# A helical minibinder against ppzD

The starting design is a 91-residue minibinder that rests its first and fourth helices against ppzD, a 2-oxoglutarate-Fe(II) type oxidoreductase from Metarhizium majus. All structures and binding outcomes here are computed rather than measured.

Target sequence: MRSVSPQSTMARIPERRVRTLDFAQFRHGEPSGSRGFCRELVDCLSSVGFVKIRNHGISGQEIENVFVMSQLFFSLPQAAKGKAAHPPEANPHRGYSYVGQEKLSRVKDYEKGKREITDVYDIKHYPIDRDARQESYDQGAAVDNLYPNRWPDEQDIPGFRVLMETFYERCHEVHQDILRAIAIGFDLSPSFLTDLCCQNTSELRLNHYPSVHPSSLRKGAKRISEHTDFGTVTLLFQDSVGGLEIEDQNTPGTYFPVLSERKSDIIVNIGDCIQRWTNDKIHSTSHRVVLPEDTDALTKDRYSVAYFGKPSRSQLVGSLREFVKEGEKPKYNDISAWQYNQEKLVLTY

Starting binder: MSEEELELFEGIVKLIKAIDKIGMYGYGNEEAHEEFREELRRLQRRFPQYNRFFDRMEEVINRVERREDREDHVELIDLMEEFFEYLDRNL

In silico complex, binder last:
Amino acid sequence: MRSVSPQSTMARIPERRVRTLDFAQFRHGEPSGSRGFCRELVDCLSSVGFVKIRNHGISGQEIENVFVMSQLFFSLPQAAKGKAAHPPEANPHRGYSYVGQEKLSRVKDYEKGKREITDVYDIKHYPIDRDARQESYDQGAAVDNLYPNRWPDEQDIPGFRVLMETFYERCHEVHQDILRAIAIGFDLSPSFLTDLCCQNTSELRLNHYPSVHPSSLRKGAKRISEHTDFGTVTLLFQDSVGGLEIEDQNTPGTYFPVLSERKSDIIVNIGDCIQRWTNDKIHSTSHRVVLPEDTDALTKDRYSVAYFGKPSRSQLVGSLREFVKEGEKPKYNDISAWQYNQEKLVLTY
Amino acid sequence: MSEEELELFEGIVKLIKAIDKIGMYGYGNEEAHEEFREELRRLQRRFPQYNRFFDRMEEVINRVERREDREDHVELIDLMEEFFEYLDRNL
């Protein structure tokens, strides 16, 4: 139990809880109740940048099936997973990424940047990698012919492709509903945000964080270092192992945990595109995934599934005039979503 | 950056590309192991001042090929990072 003296709490004690909202009030509610839900959603996202949702339309069984299939995929022999490997230079990622690949990405980028001495110097000053001891599988929309999906052999893991394609479309439906609810919560047309996302460029990622002995890791190692997400909203499905923390907007640099009451709850957070469009009326909240502290025991395997909602690639992600009121100066100039994401990826890799 | 430093980093990039192929295509991938060992031997001759790292890399890569084990492959990645941190402090 943590105790804080009155003198040490003269700063505001923020709400350190991510609320859970019942999406049935939007999907099945009376018109007045549905509008009330949408305003409550925007209020939660504006204050914390995170919310949990239930009754969102994806069944607990569908979620369990994806986690089982994810565990089966990552349990395949390395060569079998490698049949679904993404091309070495591909961006966005499609397919399998091996444990430790993210650590090596900085050295690969040296070759691309050897024309500029500052790129080499920046490698030397890179922050300590908080240890991306994860492997992943990345999937885009089935109709994205520019960056096609890379599937394992059907014989190695029967039914993986069909299940994942189905689940991707379920996440797409939830993403669309959330965008509609946010727009209504700002008293805008229900299609206001979904029209900015008409080309489906969203990405689904399966993550596996293998068990590790803490002594094999650097001091301060994390499963995922502090970051914000690029896109519109992220739908996060996680197991019970924990470790997700978000930054307290009222006390920058401090983080608190996000726990799920049900495995079927979706943790929803705001990405950079929504923050930019809304001219900072909603902030993209920094978050990280930490390892359990104070244990010499082998850490448990952790699995998560993330759906990264994204706007159309050519969509401009500057401040929208609907969010720039009389007397306010637009905070963000226009840049395409594609270009913004490319610049963000260079900074994070 | 001196020409020698550039040559060193170019060699390191070749090692990294081979490590990447091993992770992507299987821990026992023969072509990637030959690529790694060929470049490692060149670096051991060209930059013997770093052989305490290169010799450790040789021990680990041989285990990766023999055991085809994820933990050995991760150990090789960690060793590469350790070498980079050493270079950061000393270059």

On binder helix 1, I16 and I19 lie against target L104, while D20 and M24 meet target Y98. Helix 4 presents D78, E81 and E85 to a basic patch formed by target K103, R133 and R218. Each variant mutates the current lead, the best binder so far.

## 1. D88Y

Binder D88, on helix 4, only grazes target K124 and H125. For D88Y, the predicted binding verdict is neutral. The tyrosine lies along target I123 through Y126 and hydrogen bonds to the backbone there. These added contacts bring no evident benefit, and D88 stays.

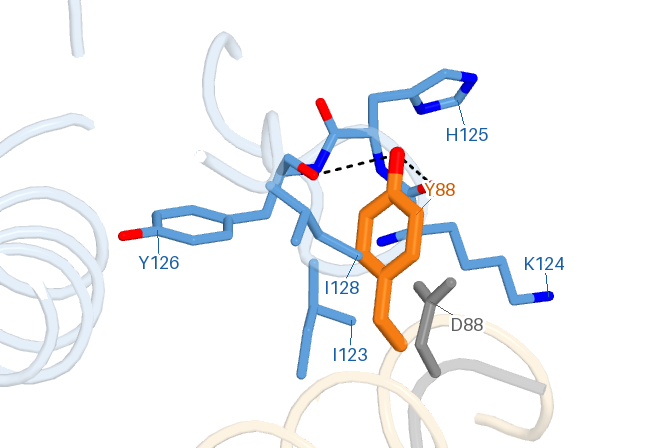
D88Y beside target I123, K124, H125 and Y126, with the old side chain gray, the new one orange and target residues blue. Each close-up shows one of several predicted models, with close polar atoms joined by dashes; some don't hold up in repeat predictions, and the text doesn't count them.

## 2. M24R

Binder M24, on helix 1, rests against target A85 and Y98. The M24R variant is predicted to bind far more strongly than the current lead. Arginine keeps the Y98 contact and hydrogen bonds to the backbone of target H86. Its long stem and polar tip probably suit this site well enough to outweigh the nearby positive charge of target K108. M24R is carried forward.

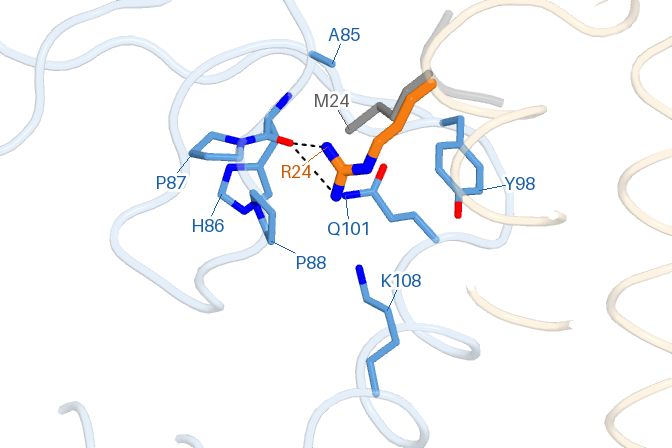
M24R among target A85, H86, Y98 and K108.

## 3. R24Y

Binder R24 now links the target's H86 backbone and Y98 ring. Against the target, the R24Y form is expected to perform far worse than the current lead. Tyrosine contacts target A85, Y96, S97, Y98 and Q101, and bonds to the backbone of Y96. Broader packing apparently cannot replace arginine's bond to H86, so R24 stays.

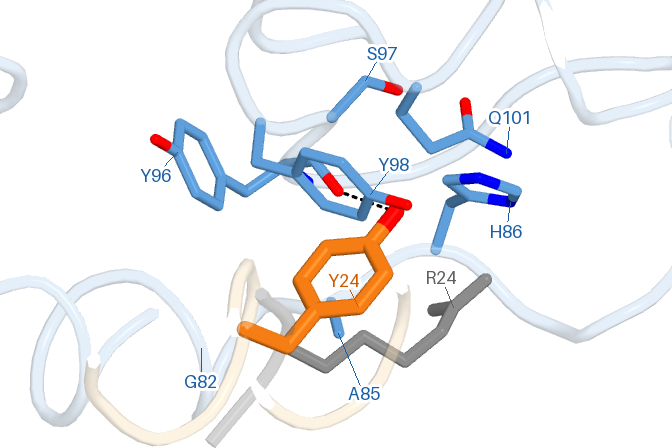
R24Y among target A85, H86, Y96 and Y98.

## 4. E71D

Binder E71, on helix 4, makes only glancing contact with target R133. For E71D, the computed verdict on binding is neutral. The shorter aspartate has no lasting partner, and there was probably little to lose. The lead is unchanged.

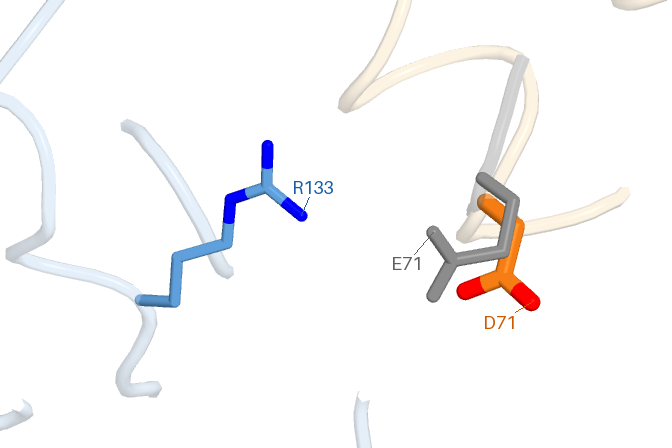
E71D near target R133.

## 5. I19F/D20Y

On binder helix 1, I19 touches target L104, while D20 hydrogen bonds to target Y98 and pairs with K108. The I19F/D20Y variant is predicted to bind far less strongly than the current lead. It cannot be placed reliably on the target, so its contacts are unknown. Lost polar interactions or crowding by the rings could be responsible, and neither mutation is kept.

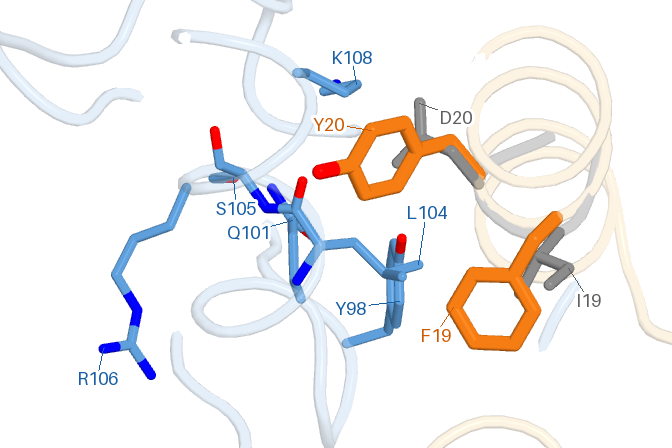
I19F/D20Y laid onto the earlier design's pose, near target Y98, L104 and K108.

## 6. R24L

Leucine replaces binder R24, the partner of target H86 and Y98. In the model, the R24L form performs worse than the current lead. Leucine sits against target A85 and Y98, much as methionine did, but its side chain cannot donate a hydrogen bond to H86. That is the likely cost, and arginine remains.

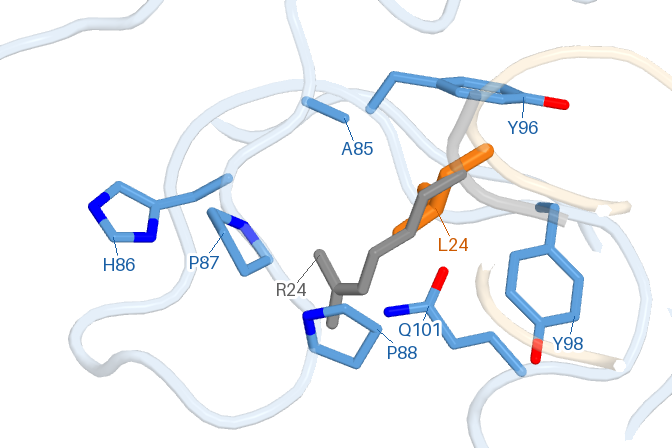
R24L among target A85, H86 and Y98.

## 7. Y27L

Binder Y27, in the loop after helix 1, leans on target Q78 and hydrogen bonds to it. For Y27L, the predicted binding verdict is unfavorable. Leucine still touches Q78 but loses the bond, which may explain the decline. Elsewhere, binder R70 gains a salt bridge to target E135 while approaching the like charge of target K81. Y27 is retained.

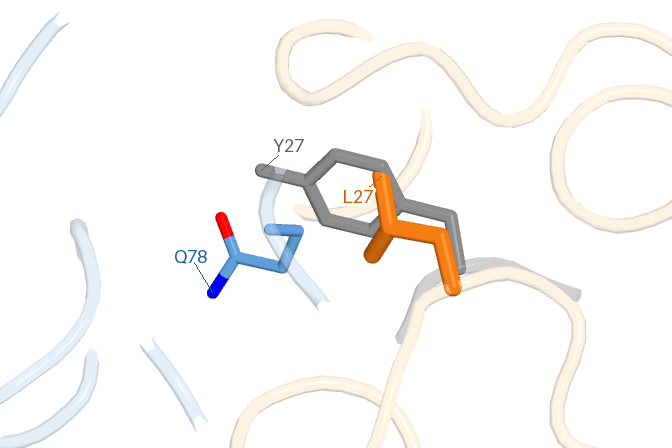
Y27L beside target Q78.

## 8. D20V

Binder D20, which engages target Y98 and K108, now changes alone. The D20V variant is expected to bind far more weakly than the current lead, and its position on the target is uncertain. Valine can supply neither the hydrogen bond nor the negative charge. Together with I19F/D20Y, this suggests that the aspartate is an anchor, and it stays.

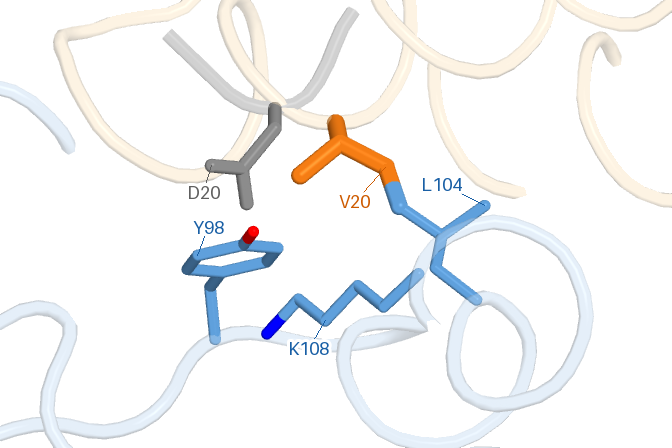
D20V near target Y98, L104 and K108.

## 9. I16L

Binder I16, on helix 1, nestles against target L104 and V107. The I16L form is predicted to perform on a par with the current lead. Leucine keeps those contacts and also reaches target K108, so this hydrophobic patch seems to accept either shape. The lead keeps I16.

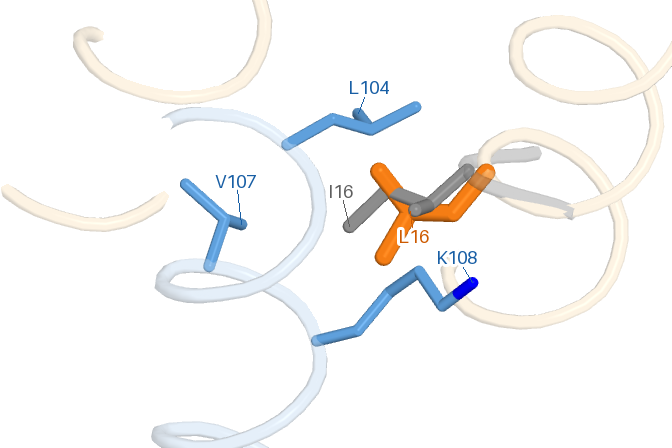
I16L beside target L104, V107 and K108.

## 10. R70W

Binder R70, on helix 4, lies against target V99 and P210. For R70W, the computed binding verdict is favorable. Tryptophan preserves these contacts and extends to target R133 and V212. Its broad ring probably covers this largely nonpolar surface better, and removing a positive charge near R133 may also help. R70W joins the lead.

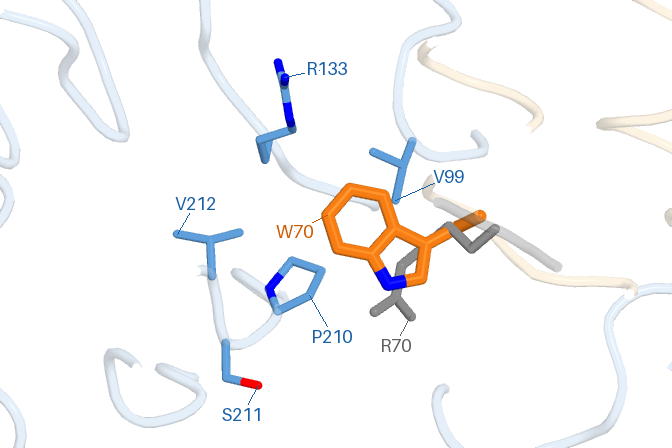
R70W among target V99, R133, P210 and V212.

## 11. I19V

Valine shortens binder I19, the helix 1 neighbor of target L104. The I19V variant is predicted to bind about as strongly as the current lead. Valine still reaches L104, suggesting that the extra carbon matters little. The mutation is not carried forward.

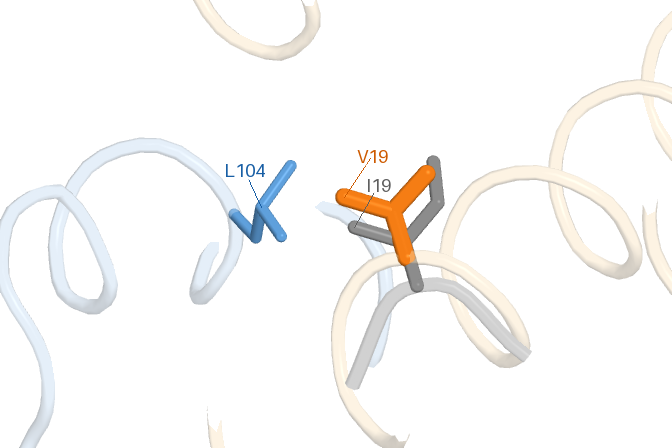
I19V beside target L104.

## 12. Y27L/V74I

Binder Y27 bonds to target Q78, while V74 on helix 4 touches target V99 and R133. Against the target, the Y27L/V74I form is expected to perform worse than the current lead. Isoleucine keeps valine's partners, but leucine scarcely reaches Q78, and binder D88 comes near the like charge of target D122. Since Y27L alone was unfavorable, it is the likelier cause. Neither mutation is kept.

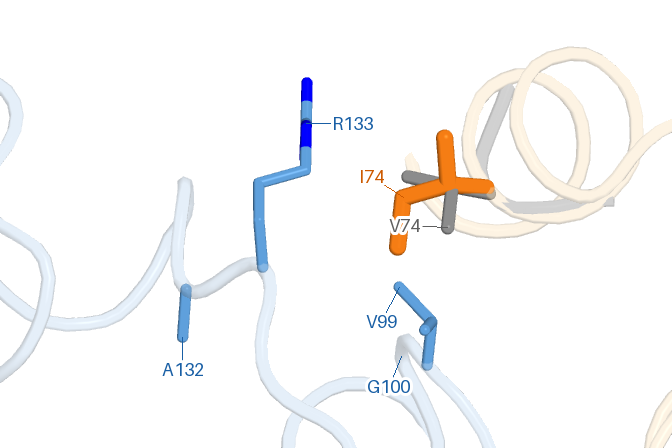
V74I among target V99, G100, A132 and R133.

## 13. R24N

In the current lead, binder R24 touches target P88 as well as Y98 and the H86 backbone. For R24N, the modeled binding verdict is unfavorable. Asparagine contacts target A85 and Y98 but, although polar, seems too short to bond to H86. New links from binder D20 to target Q101 and binder E85 to target R130 apparently do not compensate, and R24 stays.

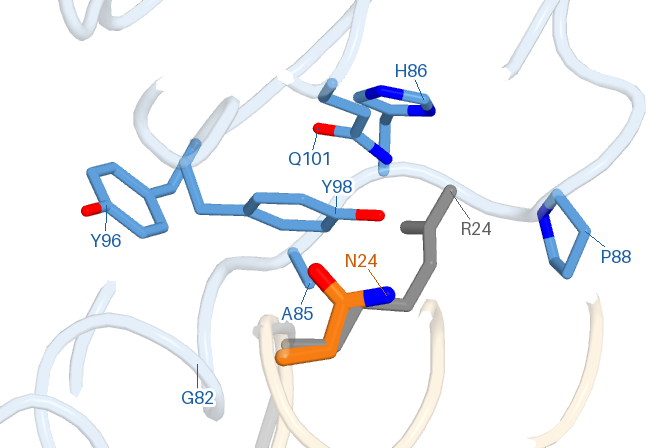
R24N among target A85, H86, P88 and Y98.

## 14. V13G/K17D

On binder helix 1, V13 rests on target E111. Binder K17, which initially paired with E111, has no stable partner in the current lead. The V13G/K17D variant is predicted to bind more strongly than that lead. Aspartate forms a salt bridge with target K108, while glycine only brushes E111. Binder M1 and F9 gain contact with target K114, and binder L6 with target R115.

The charge reversal may suit K108, and the smaller residue may let the helix settle closer. Neither effect is isolated, and both mutations are carried forward.

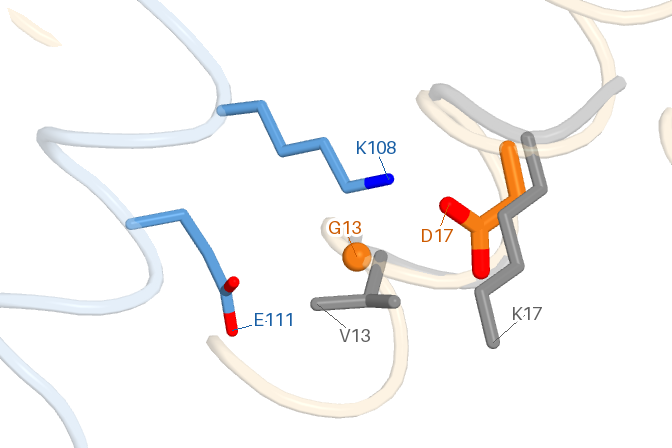
V13G/K17D beside target K108 and E111.

## 15. D17E/R24P

Binder D17 pairs with target K108, and binder R24 meets target H86, P88 and Y98. In the model, the D17E/R24P form performs far worse than the current lead. Glutamate finds no steady partner, proline retains only Y98, and the binder shifts. Binder D20 now pairs with K108, but binder G23 loses its backbone bond to target Q78 and binder I16 leaves target L104. Proline removes the H86 bond and may distort the helix, though the two mutations cannot be judged separately. Both are dropped.

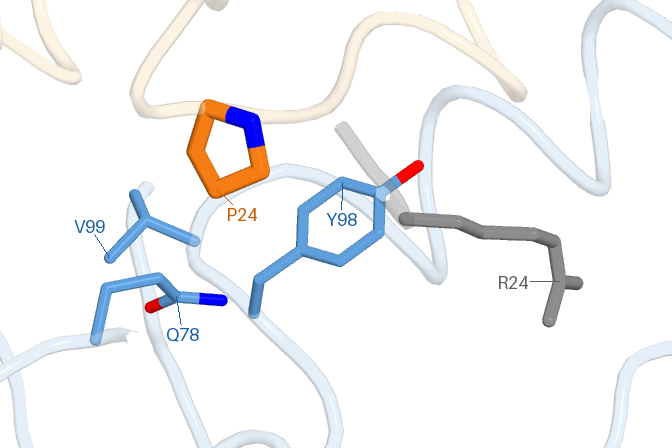
R24P near target Q78, Y98 and V99, with the old binder laid onto the new pose.

## 16. R24F

Phenylalanine takes the place of binder R24 beside target H86, P88 and Y98. For R24F, the predicted binding verdict is strongly unfavorable. The ring touches target A85, H86, Y98 and Q101 but offers no hydrogen bond. As with tyrosine, aromatic bulk seems a poor substitute for a flexible donor, and the lead is unchanged.

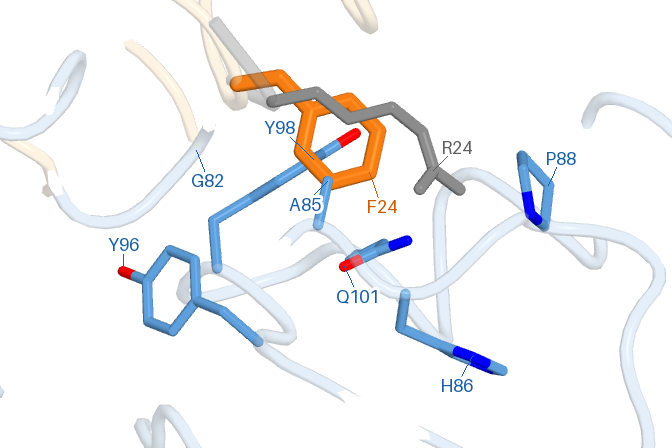
R24F among target A85, H86, Y98 and Q101.

## What the target asks of a binder

The best design carries V13G/K17D/M24R/R70W. It is predicted to bind far better than the starting design, through a confidently modeled interface.

Final binder: MSEEELELFEGIGKLIDAIDKIGRYGYGNEEAHEEFREELRRLQRRFPQYNRFFDRMEEVINRVERREDWEDHVELIDLMEEFFEYLDRNL

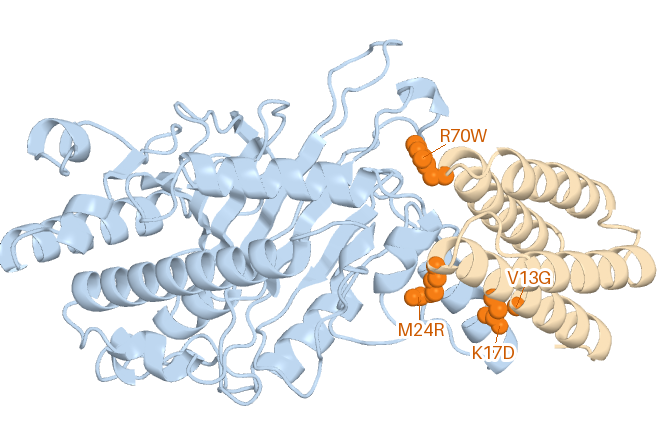
The final complex, with the target pale blue, the binder pale orange and the side chains that differ from the start as orange spheres.

On binder helix 1, the predictions favor arginine at 24, reaching the target's H86 backbone, and aspartate at 20, bonding to target Y98. Glycine at 13 and aspartate at 17 are favored as a pair, with the acid facing target K108. Aliphatic residues at 16 and 19 cover target L104 and tolerate the conservative swaps tried. In the following loop, tyrosine is preferred to leucine at 27, beside target Q78.

On helix 4, the predictions favor tryptophan at 70, against target V99, P210 and V212. Binder D78, E81 and E85 complement the target's basic patch, although no variant tests them.

The changes to avoid, by these predictions, are replacing D20 or R24 with hydrophobic or aromatic residues, and shortening R24 even to a polar side chain. At these positions, a well-placed polar group appears to matter more than extra packing.